# Editing a nanobody against a Methyloceanibacter PepSY protein

The target was a PepSY domain-containing protein from Methyloceanibacter, possibly just one domain of it: MRILITAFALMFAMTTASFATDEALTEEQVEGVQTAIKAMGCTVEDTDIEMEKSGYEAEDVVCEDDVQYDVYLDKDFKVTNKVKED

The starting binder was a 119-residue nanobody: QVQLQESGGGLVQAGGSLRLSCAASGITISGNQLAWYRQTPGKQRERIAIILVDGKTLYVDSVKGRFTISRDDAKNTMYLQMNSLIPEDTAVYYCNLVRIENFETDDFWGRGTQVTVSS

The site on the target combined a helical face (E28 to M40), a loop (K75 to V79), and nearby residues including C42, C63, Y69 and K82. The nanobody met it with all three CDRs and the framework residues Y37 and R47. Numbering runs sequentially along each chain, without an antibody scheme.

Nothing was measured in a lab: the structures were predicted, and each effect was judged by a model's score for the interface. Every mutant was built on, and compared with, the best sequence up to that point, called the working design.

## I50→P

The binder's I50, in CDR2, only grazed the target's D76 and F77. Proline there was predicted to be very harmful, and the model could no longer place the binder reliably. Proline restricts the backbone and lacks an amide hydrogen, so it may have distorted the base of CDR2.

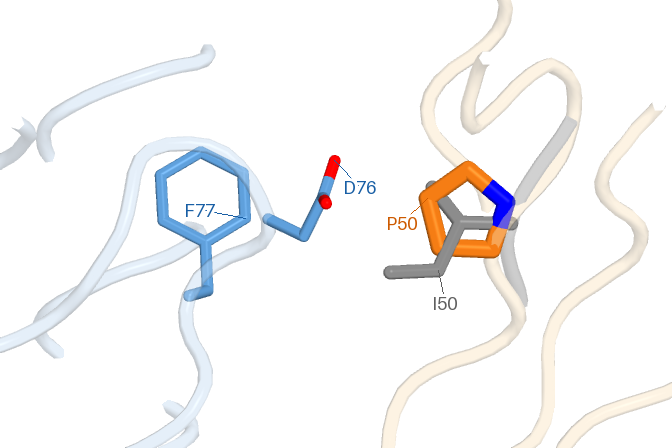
I50→P beside the target's D76 and F77, with the old side chain in gray, the new one in orange and target residues in blue. Dashes in these pictures mark polar contacts in a single prediction; the text follows the consensus of the predictions, so the two can differ.

## N32→A/D54→N

N32, in CDR1, had no lasting contact with the target, while D54, in CDR2, lay against the target's T35 and close to the like-charged E31. The calculation favored this mutant, and it became the working design.

A32 made no stable contact either, but N54 stayed on T35 and hydrogen-bonded to E31. Trading repulsion for a hydrogen bond is a plausible explanation, although neither replacement was tried alone.

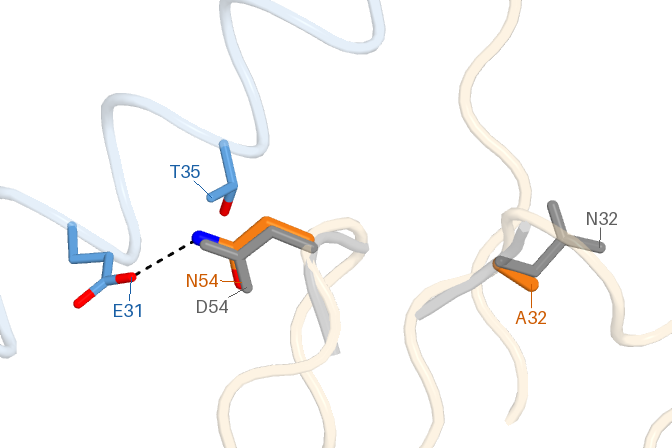
D54→N and N32→A, with the target's E31 and T35.

## I50→V/N96→K

This mutant shortened the lightly touching I50 and replaced N96, a CDR3 residue hydrogen-bonded to the target's K78. It was far inferior by the score and had no dependable pose. A lysine facing K78 would probably be repelled, though the smaller valine may have contributed.

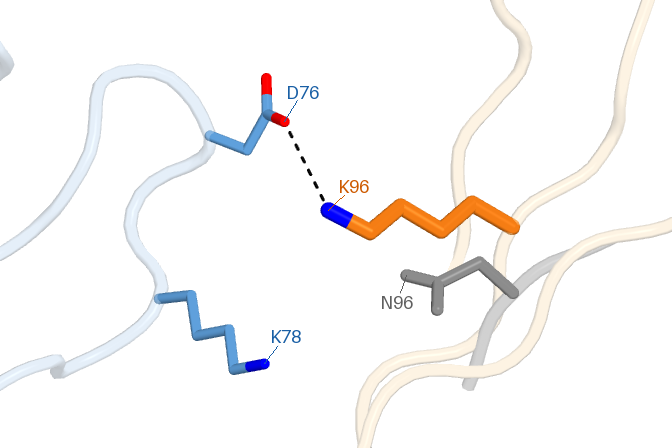
N96→K near the target's D76 and K78.

## D107→L

D107, in CDR3, rested against the target's K78 and formed a salt bridge with it. Leucine was strongly disfavored by the calculation, which found no convincing complex. It offers similar bulk without the charge, suggesting that the salt bridge was what mattered.

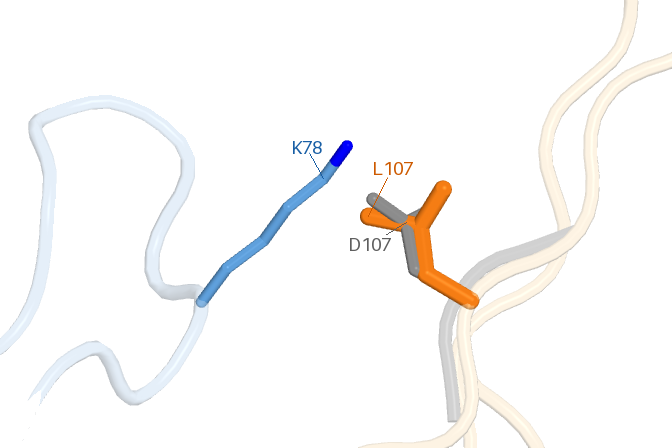
D107→L laid onto the earlier design's pose, with the target's K78.

## I100→F

In CDR3, I100 covered A36, A39 and M40 on the target's helix. The replacement was predicted to be helpful and was carried forward.

F100 kept all three contacts and also reached the target's F77. Nearby, the binder's T105 gained contact with K78 and a hydrogen bond to the V79 backbone. Alanines leave room on a helix surface, and the larger ring probably filled this nonpolar space better.

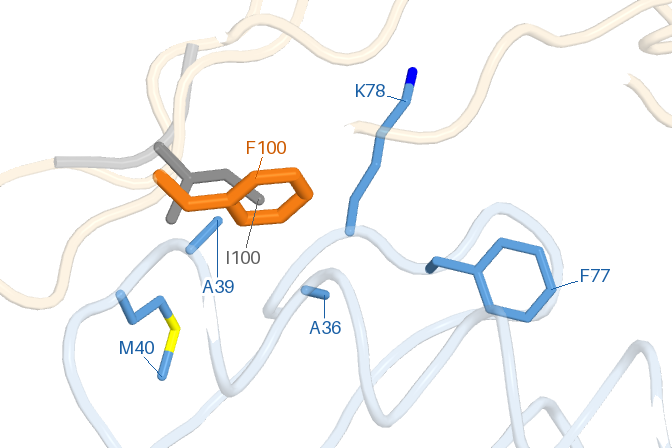
I100→F among the target's A36, A39, M40, F77 and K78.

## L52→Y

L52, in CDR2, sat against the target's E31, G32 and F77. By the score, tyrosine was much inferior.

The pose shifted, putting Y52 on A36 and A39 with a hydrogen bond to the F77 backbone. The binder's Q33 moved from D76 to V79, and Y37 lost D76, although R47 gained a bond to that residue's backbone. The ring seemed too large for the space leucine had occupied.

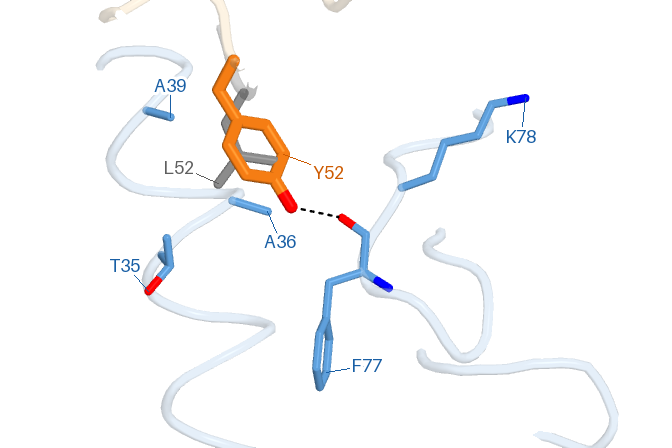
L52→Y with the old binder laid onto the new pose, showing the target's T35, A36, A39, F77 and K78.

## F100→M/D107→R

Here the ring on the target's A36, A39, M40 and F77 was replaced along with the aspartate paired with K78. The calculation heavily disfavored the pair and settled on no reliable pose. Arginine put a positive charge beside K78, which could be explanation enough, so methionine's own effect remained unknown.

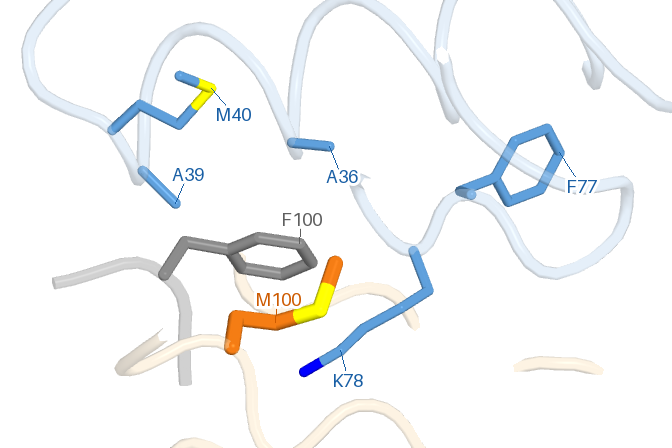
F100→M with the target's A36, A39, M40, F77 and K78.

## N54→H/F103→Y

N54 touched the target's E31 and T35. F103, in CDR3, nestled among M40, C42, C63, Y69 and K82, with its backbone hydrogen-bonded to K82. Replacing both was predicted to do considerable harm.

H54 kept the bond to E31 and the contact with T35. Y103 kept its backbone bond but no longer packed against Y69 or K82. The added hydroxyl may have suited this largely nonpolar pocket poorly, though histidine could not be cleared of a role.

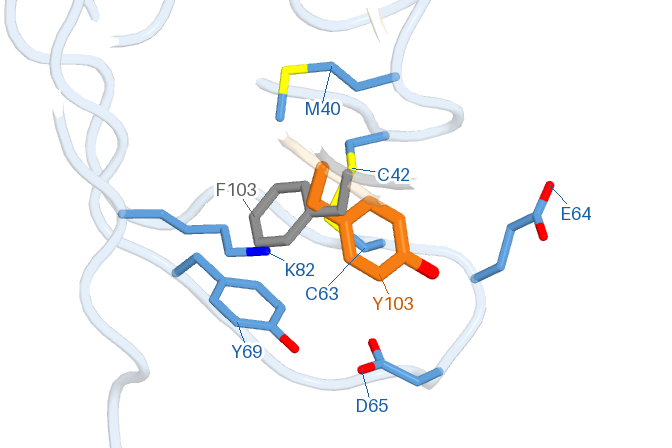
F103→Y with the target's M40, C42, C63, E64, D65, Y69 and K82.

## K56→G/D107→N

Both old residues formed salt bridges, K56 in CDR2 with the target's E31 and D107 with its K78. The mutant scored as far inferior, with no trustworthy placement on the target. Losing two charge pairs was the likely cause, and glycine may also have loosened CDR2.

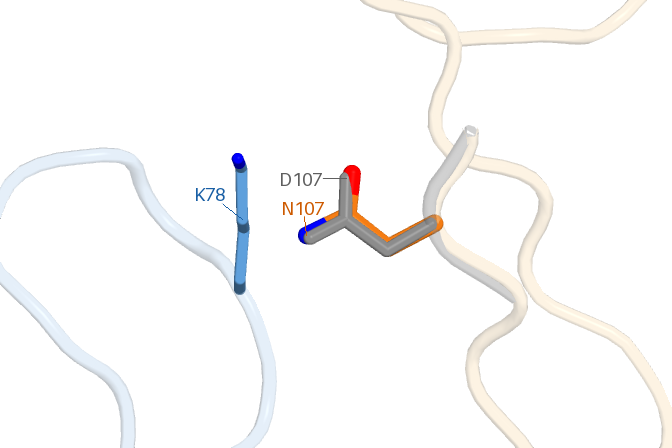
D107→N laid onto the earlier design's pose, beside the target's K78.

## L52→H/N54→T

These CDR2 neighbors together covered the target's E31, G32, T35 and F77. The calculation came out strongly against the replacements and gave no credible pose. Histidine put a polar ring in leucine's place, and threonine may have been too short to bond to E31. Either could have been responsible.

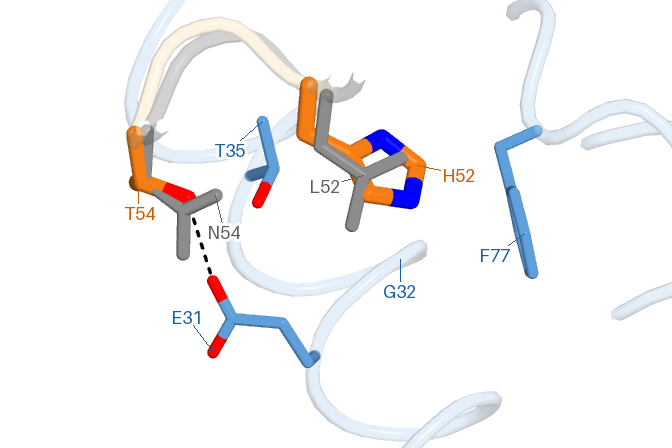
L52→H and N54→T with the target's E31, G32, T35 and F77.

## K56→L

This time K56, the salt-bridge partner of the target's E31, was replaced alone. Leucine was predicted to be harmful. It still touched E31 but could not pair with its charge, so contact alone apparently did not make up for the lost attraction.

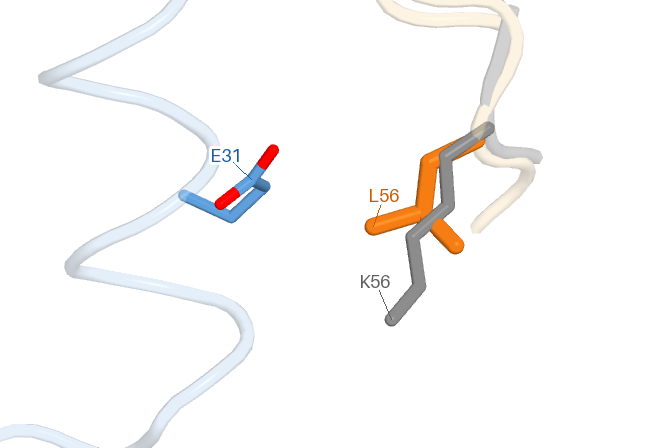
K56→L next to the target's E31.

## L52→T

Threonine replaced the leucine lying on the target's E31, G32 and F77. It was markedly inferior by the score, and the binder's position became uncertain. A short, polar side chain probably could not fill the space. Taken with tyrosine, this pointed to a need for a medium-sized hydrophobic residue.

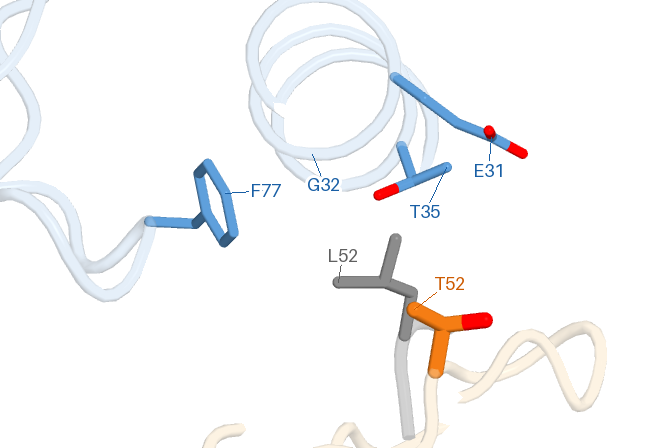
L52→T laid onto the earlier design's pose, with the target's E31, G32, T35 and F77.

## L58→R

L58, in CDR2, leaned on the target's E28. Arginine was sharply disfavored, and no reliable complex emerged despite the chance of a charge pair with E28. The one contact does not explain so large an effect, though leucine also lay near the target's F77, where a nonpolar group may fit better.

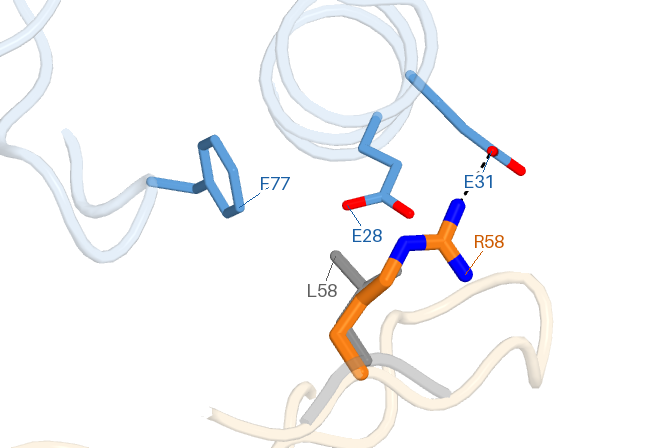
L58→R near the target's E28, E31 and F77.

## I50→R

This mutant put a long, charged side chain where I50 brushed the target's D76 and F77. The prediction was of severe harm, with no well-defined pose. Even with the acidic D76 nearby, there may have been too little room or water to accommodate arginine.

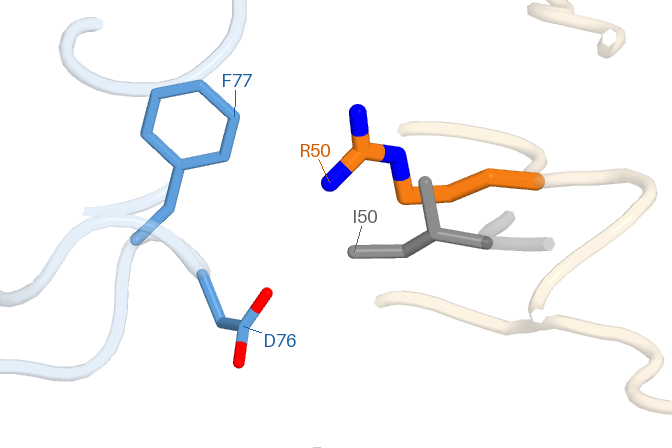
I50→R with the target's D76 and F77.

## N96→A

Alanine removed the amide through which N96 hydrogen-bonded to the target's K78. The score rated it far inferior.

A96 made no lasting contact, and the binder's Y37 and T105 also lost their interactions with K78. N96 therefore seemed to hold that lysine where several other residues could reach it.

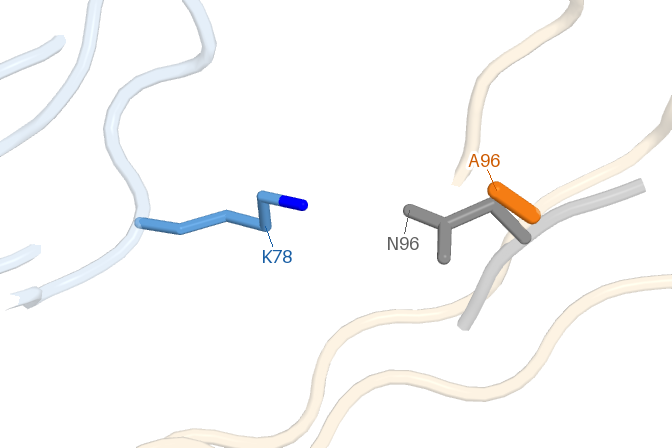
N96→A beside the target's K78.

## T105→Q

T105, in CDR3, touched the target's K78 and hydrogen-bonded to the V79 backbone. Glutamine was superior by the score, and this mutant became the working design.

Q105 kept both interactions and added packing against V79, while the binder's F103 gained a backbone-to-backbone hydrogen bond with M40. The longer polar side chain may have let CDR3 settle more closely onto the target.

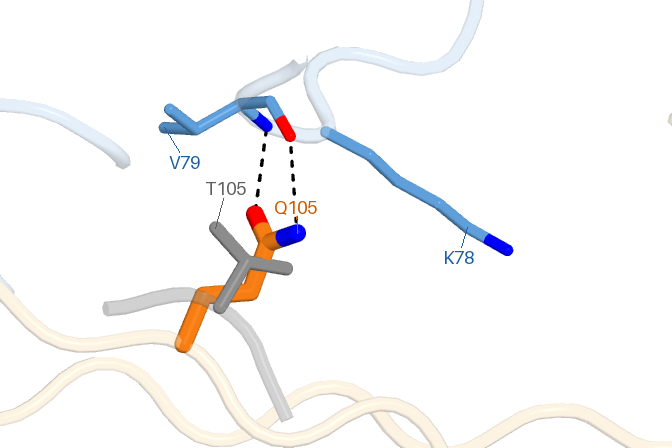
T105→Q with the target's K78 and V79.

## F103→Y/D107→Y

F103 now contacted the target's M40, C42, C63, Y69, V71 and K82, and D107 still paired with K78. Two tyrosines were predicted to be highly harmful.

Y103 kept only M40 of its old partners, turning toward G41 and hydrogen-bonding to E64. Y107 touched K78 without a salt bridge. The binder's Q33 and Y37 lost their hydrogen bonds to the target's loop, and new contacts from R47 and N54 evidently did not compensate. Both the vacated pocket and the missing charge probably mattered.

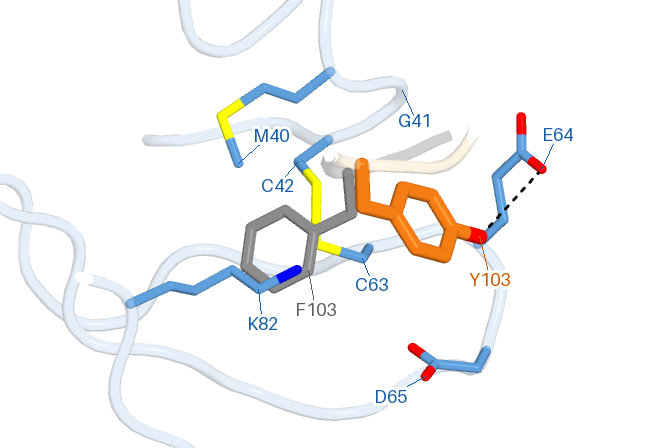
F103→Y with the target's M40, G41, C42, C63, E64, D65 and K82.

## V53→L

V53, in CDR2, rested on the target's A39. The calculation disfavored leucine.

L53 touched T35 as well as A39, but the binder lost Q33's hydrogen bond to the D76 backbone and a salt bridge between its E104 and the target's K82. The extra bulk may have nudged the nanobody away from those partners.

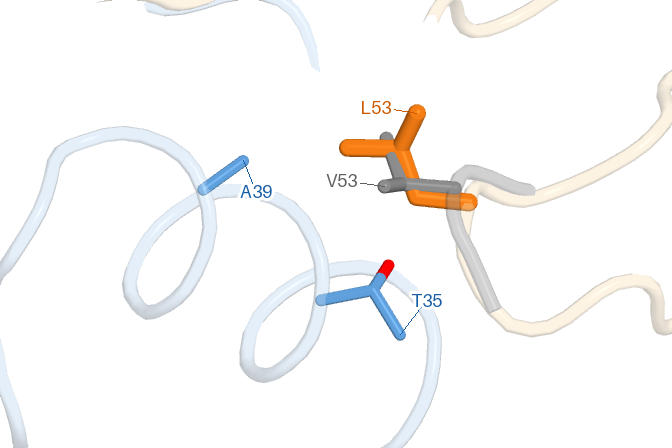
V53→L against the target's T35 and A39.

## I50→M

Methionine replaced the isoleucine that skimmed the target's D76 and F77. It was predicted to be harmless but no improvement, so the working design kept I50.

M50 packed more fully on both residues, while the binder's Y37 lost its hydrogen bond to K78, and these changes may have cancelled out. Unlike proline or arginine, methionine apparently preserved the uncharged bulk needed here without straining the backbone.

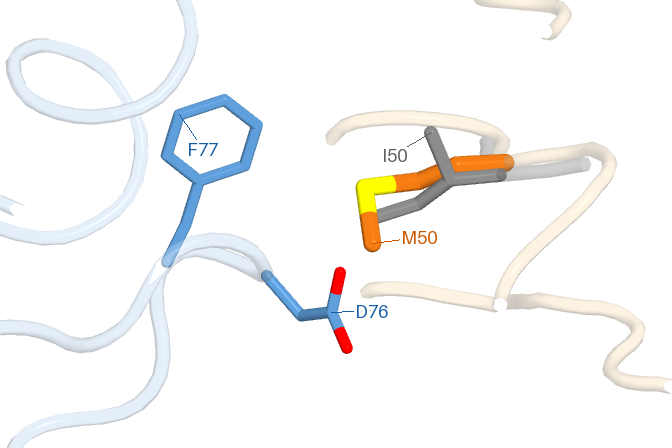
I50→M with the target's D76 and F77.

## The best design

The best design carried N32→A/D54→N/I100→F/T105→Q. It was far superior to the start by the score, and its interface was predicted with confidence.

Its sequence was: QVQLQESGGGLVQAGGSLRLSCAASGITISGAQLAWYRQTPGKQRERIAIILVNGKTLYVDSVKGRFTISRDDAKNTMYLQMNSLIPEDTAVYYCNLVRFENFEQDDFWGRGTQVTVSS

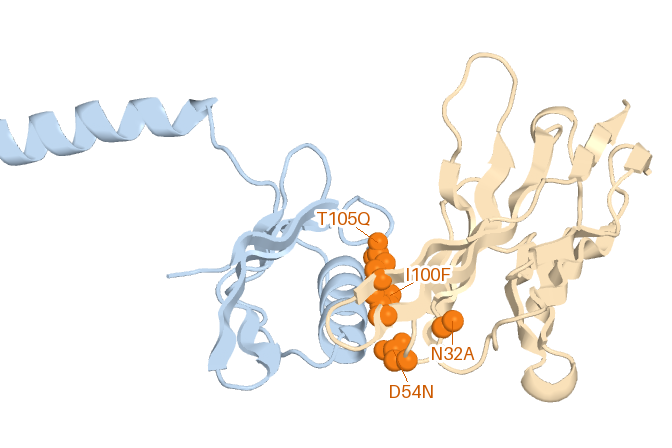
The whole final complex, with the target in pale blue, the binder in pale orange and the side chains that differ from the start as orange spheres.

## What this target wants

The predictions favored a polar network around the target's loop. K78 was held by the binder's N96, D107 and Y37, with V98 and Q105 alongside, and D76 by Q33, Y37 and R47. The preferred residues were an acid at binder position 107, asparagine at 96, and glutamine over threonine at 105. Every mutant lacking D107 or N96 fared much worse.

On the target's nonpolar surface, the calculation favored phenylalanine at binder position 100, over A36, A39 and M40, and at 103, in the pocket lined by C42, C63, Y69 and V71. In CDR2 it preferred modest hydrophobic residues: isoleucine or methionine at 50, leucine at 52 and 58, and valine at 53. Facing the target's E31, it favored lysine at 56 and, probably, a neutral hydrogen-bond donor such as asparagine at 54.

The predictions argued against like charges facing E31 or K78, proline at 50, arginine at 50 or 58, a ring or a small polar residue at 52, and extra bulk at 53. Tyrosine at 103 also looked unpromising, although it was only tried alongside other replacements.